# Side-chain changes in a minibinder against WaaE

The target is WaaE, a lipopolysaccharide core biosynthesis glycosyltransferase from Bacteroidota. Its sequence, possibly a single domain, is: MKISVVINTYNAEKHLQAVLETVKDFDEIVICDMYSTDKTIDIATKYNCKIVYHQNTGYAEPARNFAISQAKNEWILVIDADETIPPKLKKYLYSIIETPDLGGVYIPFKNYFMNKWIRSAYPDYKLRFFRKEGAFWPPEVHSTVKVQGKIIKVPRNQTNLASEHLANDPITTILQKNNTYSTAEIVRKKDKKITWFLLICSPFFWFIKFYFIKKGFLDGKRGFIFAVLKSQYKFLCLAKVYEYQSLNNRKNEDLRD

The site combines helices bearing aromatic, aliphatic and positively charged side chains with neighbouring loops and strands.

The starting minibinder has 63 residues: SLREAVIEALDNKDFLEAFIILLMADDYDGWFGPYHHGHDDDDSFEVDDELVDELVDRLFAAL

This is the structural model for those sequences.
């Protein structure tokens, strides 16, 4: 009984070698490449990888099912080309594959901000280890796999059982993503009533959660900045909904005058 | 489920219980906002974001 590691890649030269070093001793590594133009394939060929290709769809999710279908083993471990697997996590995963009715496992992730671990973004659980049979990954952005059977979580209290997310977005990139995602939220919330109480208290709740409950205060100024950025995202979602409503309502009212 | 526990607390006007449940819930989104599309929408992190807003709205209405 064996585990196949599945990695979707596109221009992943920055981190791929570090990732492959952590998974080289798994039973199979499948690389599903979206026609990279950098050194990604050169790096992958230095390891005993099965390399397959999929058309570039702009993001990984549409190619997940194809990549999984290329794996030969019963258990699938899906990771991104910037996510590592520590030795104790590998040992843990191999120890649980005989568990009756087990279909999937949530893996905890360490995230980095300003080049250091950020506690308030931990455990960041993702469903990335699962039985191949009966698994289906919806093709939408930010989707997660649907699995059959029991789902458990890797214990979060042992941080050496966590995958490390090597990509480390600067503030500029975080703000760009917050802007893009908050705009995308308008359609789902366009009928929500935006009160003063909501505008003030909802973003503040998220600051309290990340800074105090998730222990962002232990990360110094970095933890404070991170909590403010999470709060700012929630504020932007509400503010953009209000702006959308105001412009549409004013447009109708102005036509009457 | 988490959503059911929060809604039940809010229906009973136990705002402290709802607040604590939401504070202590795991957050899966890490760096990115809670913008996740689950396959059928329902049990993603958007539920947690909407539940916070629901708590705030119901608390305001009770004041």
């Amino acid at each position: 009984m064996k585990i196949s590691v599945v990695i979707n890649t596109y221009n992943a030269e920055k981190h791929l070698q570090a990732v492959l070093e952590t998974v080289k001793d798994f039973d199979e590594i499948v690389i599903c490449d979206m026609y990279s133009t950098d050194k990604t394939i050169d790096i992958a060929t230095k390891y005993n990888c099965k390399i397959v290709y999929h058309q570039n769809t702009g993001y990984a999710e549409p190619a997940r099912n194809f990549a999984i279908s290329q794996a030969k083993n019963e258990w699938i471990l899906v990771i991104d080309a910037d996510e590592t697997i520590p030795p104790k996590l590998k040992k843990y995963l191999y120890s649980i594959i005989e568990t009756p009715d087990l279909g999937g496992v949530y893996i905890p992730f360490k995230n980095y901000f300003m080049n250091k671990w950020i506690r308030s973004a931990y455990p960041d659980y993702k469903l990335r280890f699962f039985r191949k049979e009966g698994a289906f990954w919806p093709p939408e952005v930010h989707s997660t796999v649907k699995v059959q059977g029991k789902i458990i979580k890797v214990p979060r209290n042992q941080t050496n059982l966590a995958s490390e997310h090597l990509a480390n977005d600067p503030i500029t990139t975080i703000l760009q993503k917050n802007n893009t995602y908050s705009t995308a939220e308008i359609v789902r919330k366009k009928d929500k009533k935006i009160t003063w109480f909501l505008l003030i208290c909802s973003p503040f709740f998220w600051f309290i959660k990340f800074y105090f409950i998730k222990k962002g205060f232990l990360d110094g100024k970095r933890g404070f900045i991170f909590a403010v950025l999470k709060s700012q995202y929630k504020f932007l979602c509400l503010a953009k909904v209000y702006e959308y409503q105001s412009l549409n309502n004013r447009k109708n009212e102005d036509l009457r005058d | 489920s988490l959503r059911e526990a929060v809604i039940e607390a809010l229906d009973n006007k136990d705002f402290l219980e709802a607040f604590i449940i939401l504070l202590m819930a795991d957050d899966y989104d890490g760096w990115f906002g809670p913008y996740h599309h689950g396959h059928d929408d329902d049990d993603s992190f958007e539920v947690d974001d909407e539940l916070v807003d629901e708590l705030v709205d119901r608390l305001f209405a009770a004041l």

Every structure and binding effect here is computed, and none is measured. Each round makes substitutions in the reference, the best design so far, and is judged against it.

Round 1. Binder Asp26 forms salt bridges with target Lys153 and Arg156, while binder Asp53 pairs with Lys192, touches Leu198 and hydrogen-bonds to Ser202. How does affinity change with Asp26Thr and Asp53Leu? Prediction: It falls. The variant cannot be placed reliably on the target. Removing two acids from positive partners is a plausible cause, though their effects cannot be separated.

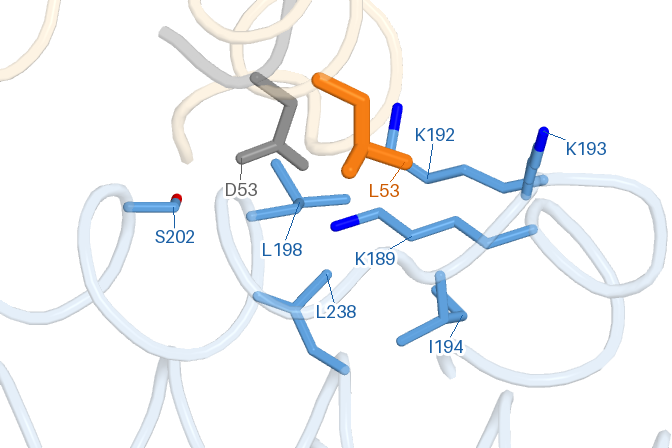
Asp53Leu overlaid on the earlier pose, with the old side chain gray, the new one orange and target residues, including Lys192, Leu198 and Ser202, blue. These views use one predicted model apiece and draw its polar contacts as dashes; only those that persist from model to model count as bonds in the text.

Round 2. Binder Phe19, in helix 2, rests against target Phe205. Is Phe19Ala a gain-of-affinity substitution? Prediction: Yes, affinity improves greatly, and this becomes the reference. Ala19 only grazes Phe205, while binder Asp29 gains contact with target Ala121 and binder Trp31 leaves Ile118. Perhaps the smaller side chain lets the binder settle more comfortably, but the contacts alone do not explain so large a gain.

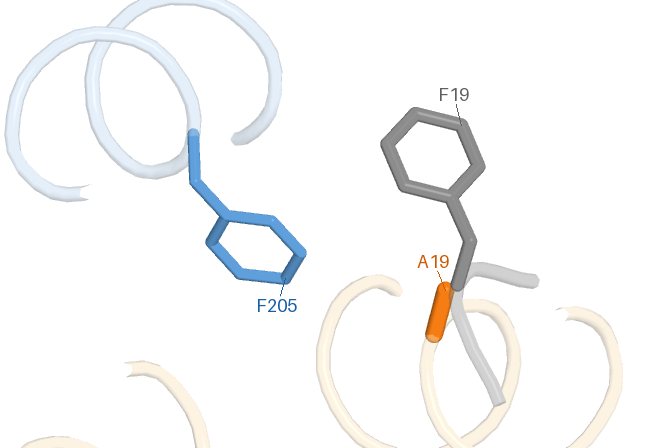
Phe19Ala beside target Phe205.

Round 3. Binder Glu50, in helix 3, has no stable partner in this reference. Would swapping in Glu50Tyr be an upgrade for binding? Prediction: No, more of a wash, so the reference stays. Tyr50 lies against target Arg188 and Lys189 and hydrogen-bonds to the arginine. Binder Asp53 loses its salt bridge to Lys192, which may cancel the benefit.

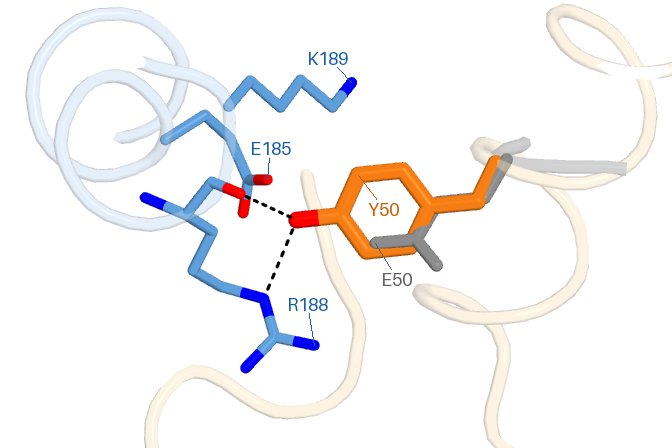
Glu50Tyr with target Glu185, Arg188 and Lys189.

Round 4. In the binder's long loop, His36 contacts target Glu140, Val141 and His142, while Asp40 has no lasting contact. What do His36Arg and Asp40Tyr do to affinity? Prediction: It falls sharply. No dependable binding arrangement emerges. Arginine may fit poorly in the histidine's place, or the added net positive charge may clash with this lysine-rich site, but neither substitution is tested alone.

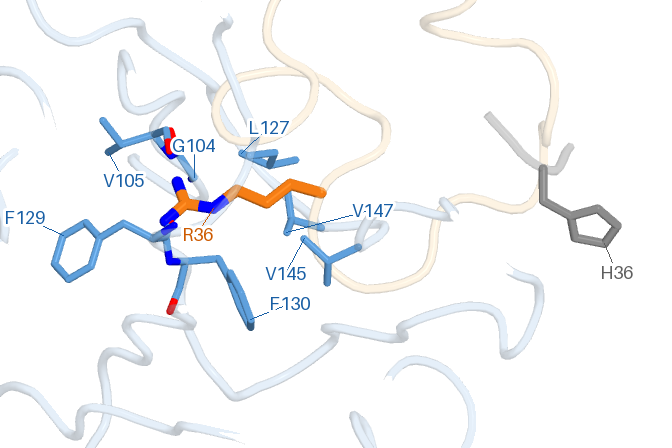
His36Arg overlaid on the earlier pose, near target Leu127, Phe129, Val145 and Val147.

Round 5. The binder's last residue, Leu63, leans on target Phe197. Does Leu63Phe increase affinity? Prediction: No, it reduces affinity. Phe63 finds no consistent contact, and binder Asp29 loses its links to target Ala121 and Lys214. The rigid ring probably fits beside Phe197 less easily than leucine does.

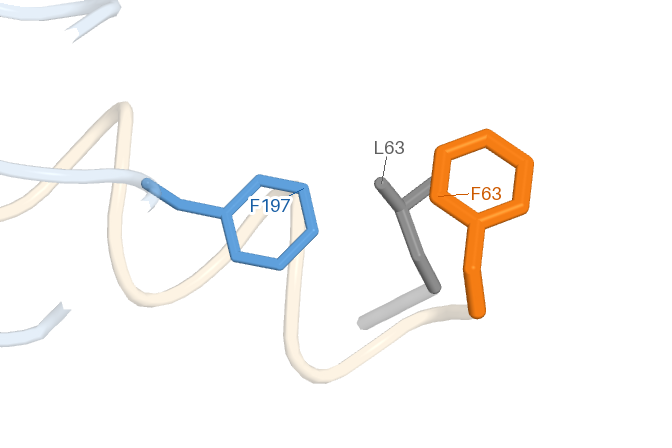
Leu63Phe near target Phe197.

Round 6. Binder Leu22, in helix 2, presses against target Phe205, and its backbone hydrogen-bonds to Lys209. Would Leu22Tyr be an upgrade for binding? Prediction: No, a large downgrade. The binder's position becomes uncertain. A longer ring with a polar tip may not fit this hydrophobic contact, and could pull the backbone bond apart too.

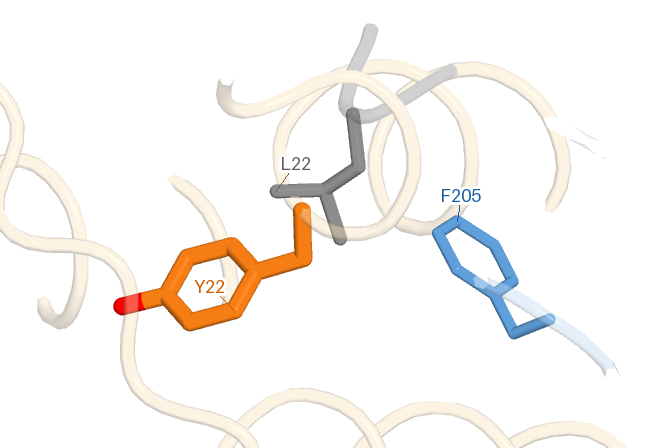
Leu22Tyr overlaid on the earlier pose, beside target Phe205.

Round 7. Gly33, in the binder's loop, lightly brushes target Asn178, Tyr181 and Tyr233. How does affinity respond to Gly33Ile? Prediction: It drops steeply. There is no trustworthy model of the complex. Isoleucine branches right beside the backbone, so it may crowd the target or restrict the loop's shape.

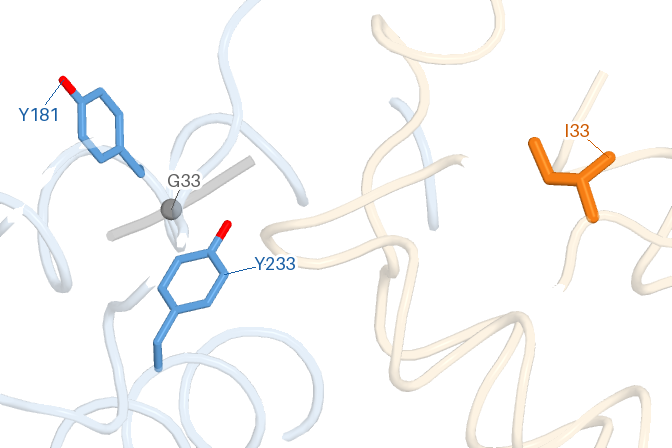
Gly33Ile overlaid on the earlier pose, with target Tyr181 and Tyr233.

Round 8. Binder Asp27, also in the loop, makes no persistent target contact. Is Asp27Glu a gain-of-affinity substitution? Prediction: No, it greatly reduces affinity. Glu27 forms a salt bridge with target Arg156, but the binder shifts. Its Asp29 loses Ala121 and Lys214, and its Gly30 loses a backbone hydrogen bond to Asp124. In this reference, the rearrangement seems to cost more than the new pair returns.

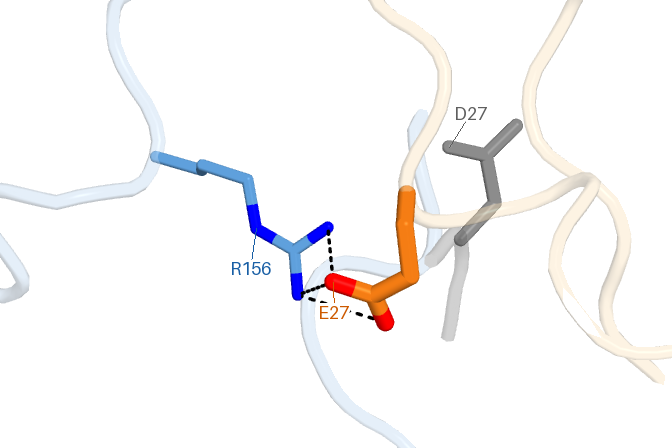
Asp27Glu near target Arg156, with the old binder overlaid on the new pose.

Round 9. In binder helix 3, Asp48 skims target Trp206, while Asp53 engages Lys192, Leu198 and Ser202. Suppose Asp48Ile and Asp53Glu go in together: is that an upgrade for binding? Prediction: Yes, an upgrade, and both carry forward. Ile48 packs against Trp206, and Glu53 pairs with Lys189 while still touching Lys192 and Leu198. Binder Asp27 gains backbone hydrogen bonds to target Asp124 and Tyr125, though some packing is lost elsewhere. A hydrophobic neighbour for tryptophan and a longer reach toward lysine could both contribute.

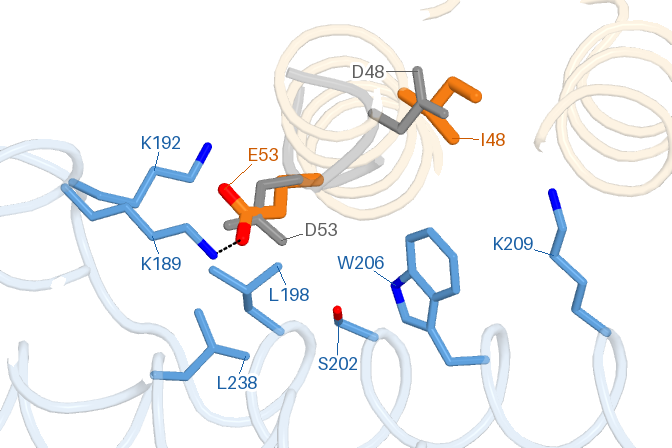
Asp48Ile and Asp53Glu with target Lys189, Lys192, Leu198 and Trp206.

Round 10. In the binder's loop, Asp29 now pairs with target Lys230, and Phe32 nestles among Ile174, Phe226, Leu229 and Lys230. What happens to affinity with Asp29His and Phe32Asp? Prediction: It holds steady, and neither is kept. His29 hardly reaches target Asp124, and Asp32 only brushes Lys177. Binder Tyr35 gains contact with Tyr181, but binder Asp27 loses its backbone bonds. The contacts do not explain why these losses are tolerated.

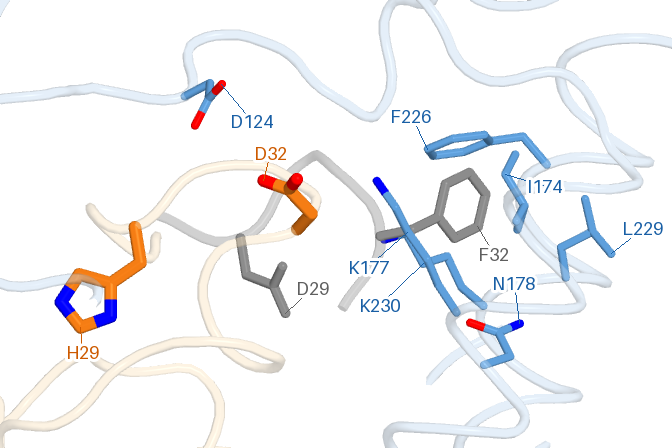
Asp29His and Phe32Asp with target Asp124, Lys177, Phe226 and Lys230.

Round 11. Binder Asp29 bridges to target Lys230, and its loop neighbour Pro34 sits against Tyr181. Do Asp29Pro and Pro34Asp bring a gain in affinity? Prediction: No, affinity is essentially unchanged, and the reference stands. Pro29 meets target Phe210, while Asp34 scarcely touches His165. Binder Gly33 gains a backbone hydrogen bond to Tyr181, and binder Tyr28 exchanges Tyr106 and Lys153 for Asp124. The loop appears to trade contacts of similar worth.

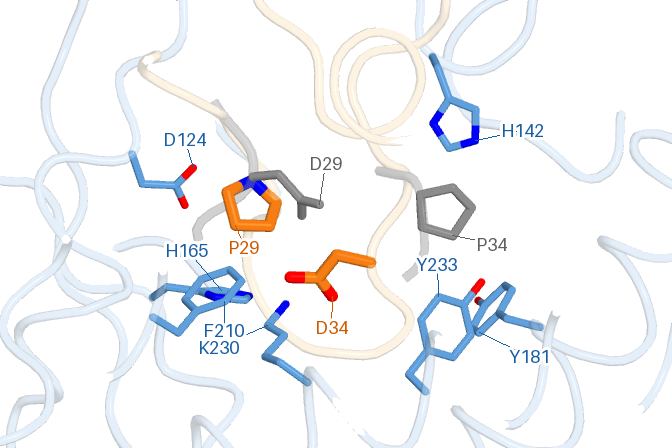
Asp29Pro and Pro34Asp with target His165, Tyr181, Phe210 and Lys230.

Round 12. Binder Gly33 now makes only glancing contact with target Tyr181. Would Gly33Asn be an upgrade for binding? Prediction: No, about even, so glycine stays. Asn33 rests on target His142 and binder Glu46 pairs with Arg188, but binder Phe32 loses Ile174 and Phe226. Polar asparagine, which branches farther from the backbone, may be easier to accommodate than isoleucine, although the reference has also changed since round 7.

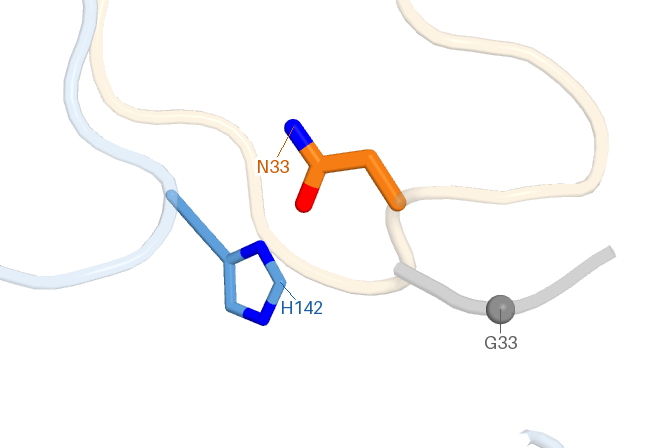
Gly33Asn beside target His142, with the old binder overlaid on the new pose.

Round 13. Trp31, in the binder's loop, contacts target Asn111, Tyr112, Phe113, Ala121 and Phe226, and its backbone hydrogen-bonds to Lys230. How does Trp31Glu change affinity? Prediction: It stays about level, and tryptophan is retained. Glu31 keeps the backbone bond and pairs with target Lys126, though it lies near the like charges of Glu83 and Asp124. Binder Asp29 also gains contact with Phe210. The new interactions may offset the lost aromatic packing.

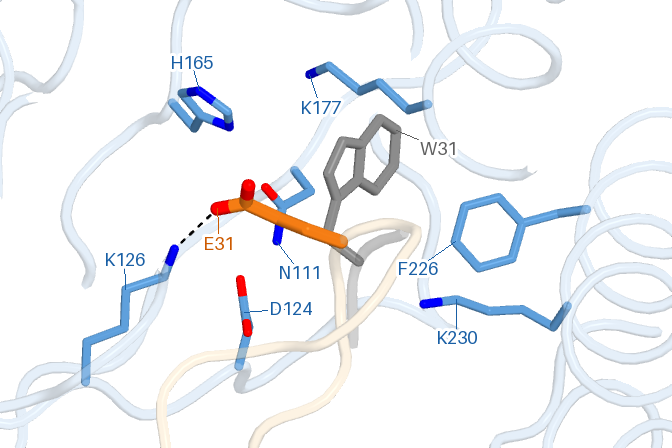
Trp31Glu with target Asn111, Asp124, Lys126, Phe226 and Lys230.

Round 14. Binder Asp27 now touches target Pro123 and Tyr125, bonds to the backbone of Asp124 and Tyr125, and pairs with Lys153 and Arg156. Binder Pro34 lies on Tyr181. Do Asp27Glu and Pro34His raise affinity? Prediction: No, it is about the same, and neither is adopted. Glu27 switches to target Lys209 and Lys214, while His34 contacts Tyr181 and Tyr233. The contrast with round 8 could reflect either the different reference or the accompanying histidine.

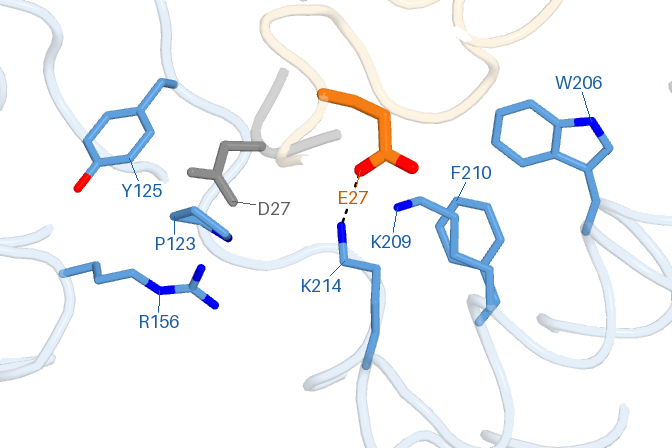
Asp27Glu with target Tyr125, Arg156, Lys209 and Lys214.

Round 15. Binder Met24, in helix 2, just reaches target Ile213, binder Pro34 contacts Tyr181, and binder Phe45, in helix 3, lies against Lys234. Would swapping in Met24Tyr, Pro34Glu and Phe45Glu upgrade binding? Prediction: Yes, and this becomes the reference. Tyr24 packs against Ile213, and Glu34 only grazes target Lys126. Glu45 touches Trp206 and forms salt bridges with Lys230 and Lys234, while binder Asp29 and Gly30 gain backbone hydrogen bonds to Lys214 and Lys230, respectively. Better charge matching and fuller packing are plausible causes, but no single substitution can take the credit.

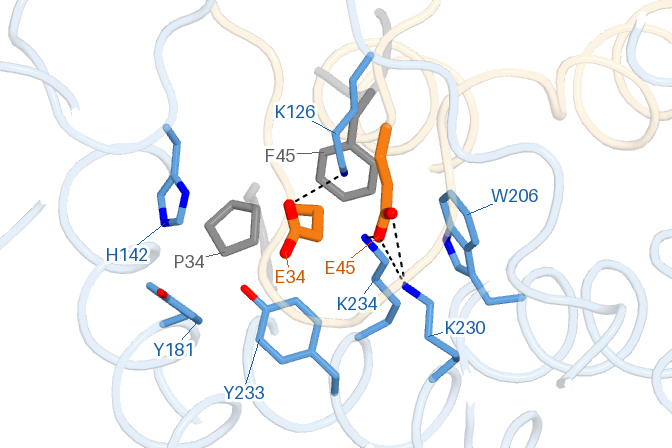
Phe45Glu and Pro34Glu with target Lys126, Tyr181, Trp206, Lys230 and Lys234.

The best design overall is the round 15 variant, which carries Phe19Ala, Met24Tyr, Pro34Glu, Phe45Glu, Asp48Ile and Asp53Glu. It is predicted to bind far better than the start, with a confidently modelled interface.

Its sequence is: SLREAVIEALDNKDFLEAAIILLYADDYDGWFGEYHHGHDDDDSEEVIDELVEELVDRLFAAL

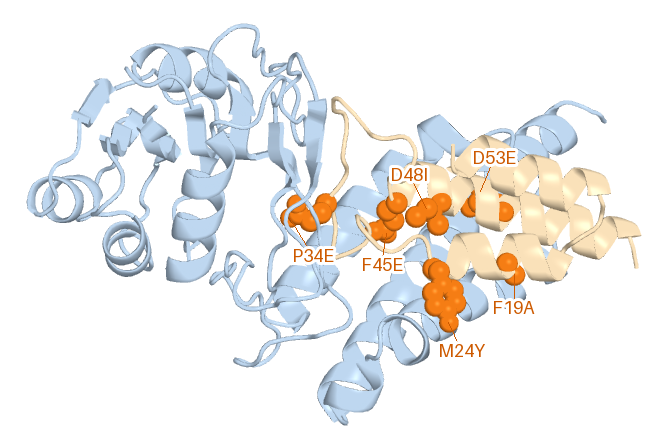
The final complex, with the target pale blue, the binder pale orange and side chains that differ from the start as orange spheres.

What does WaaE want from a binder? The predictions favor hydrophobic side chains along its helical surface. Binder Leu22, Leu23 and Val52 cover target Phe205, Tyr24 meets Ile213, Ile48 meets Trp206, and Val56, Leu59, Phe60 and Leu63 gather around Phe197. Size matters here: alanine is strongly preferred to phenylalanine at binder position 19, and leucine beats the aromatic replacements at 22 and 63.

They also favor acids facing the target's lysines and arginines, at binder positions 26, 45 and 53, although that evidence comes from combined substitutions. In the binder's loop, aspartate is the safer choice at 27, and glycine or asparagine at 33. Trp31 and Phe32 make broad contacts, yet variants replacing them fare about equally, and positions 29 and 34 also appear tolerant. The predictions argue against isoleucine at 33, combining His36Arg with Asp40Tyr, removing the acids at 26 and 53 together, and adding a salt bridge at the expense of the loop's other contacts.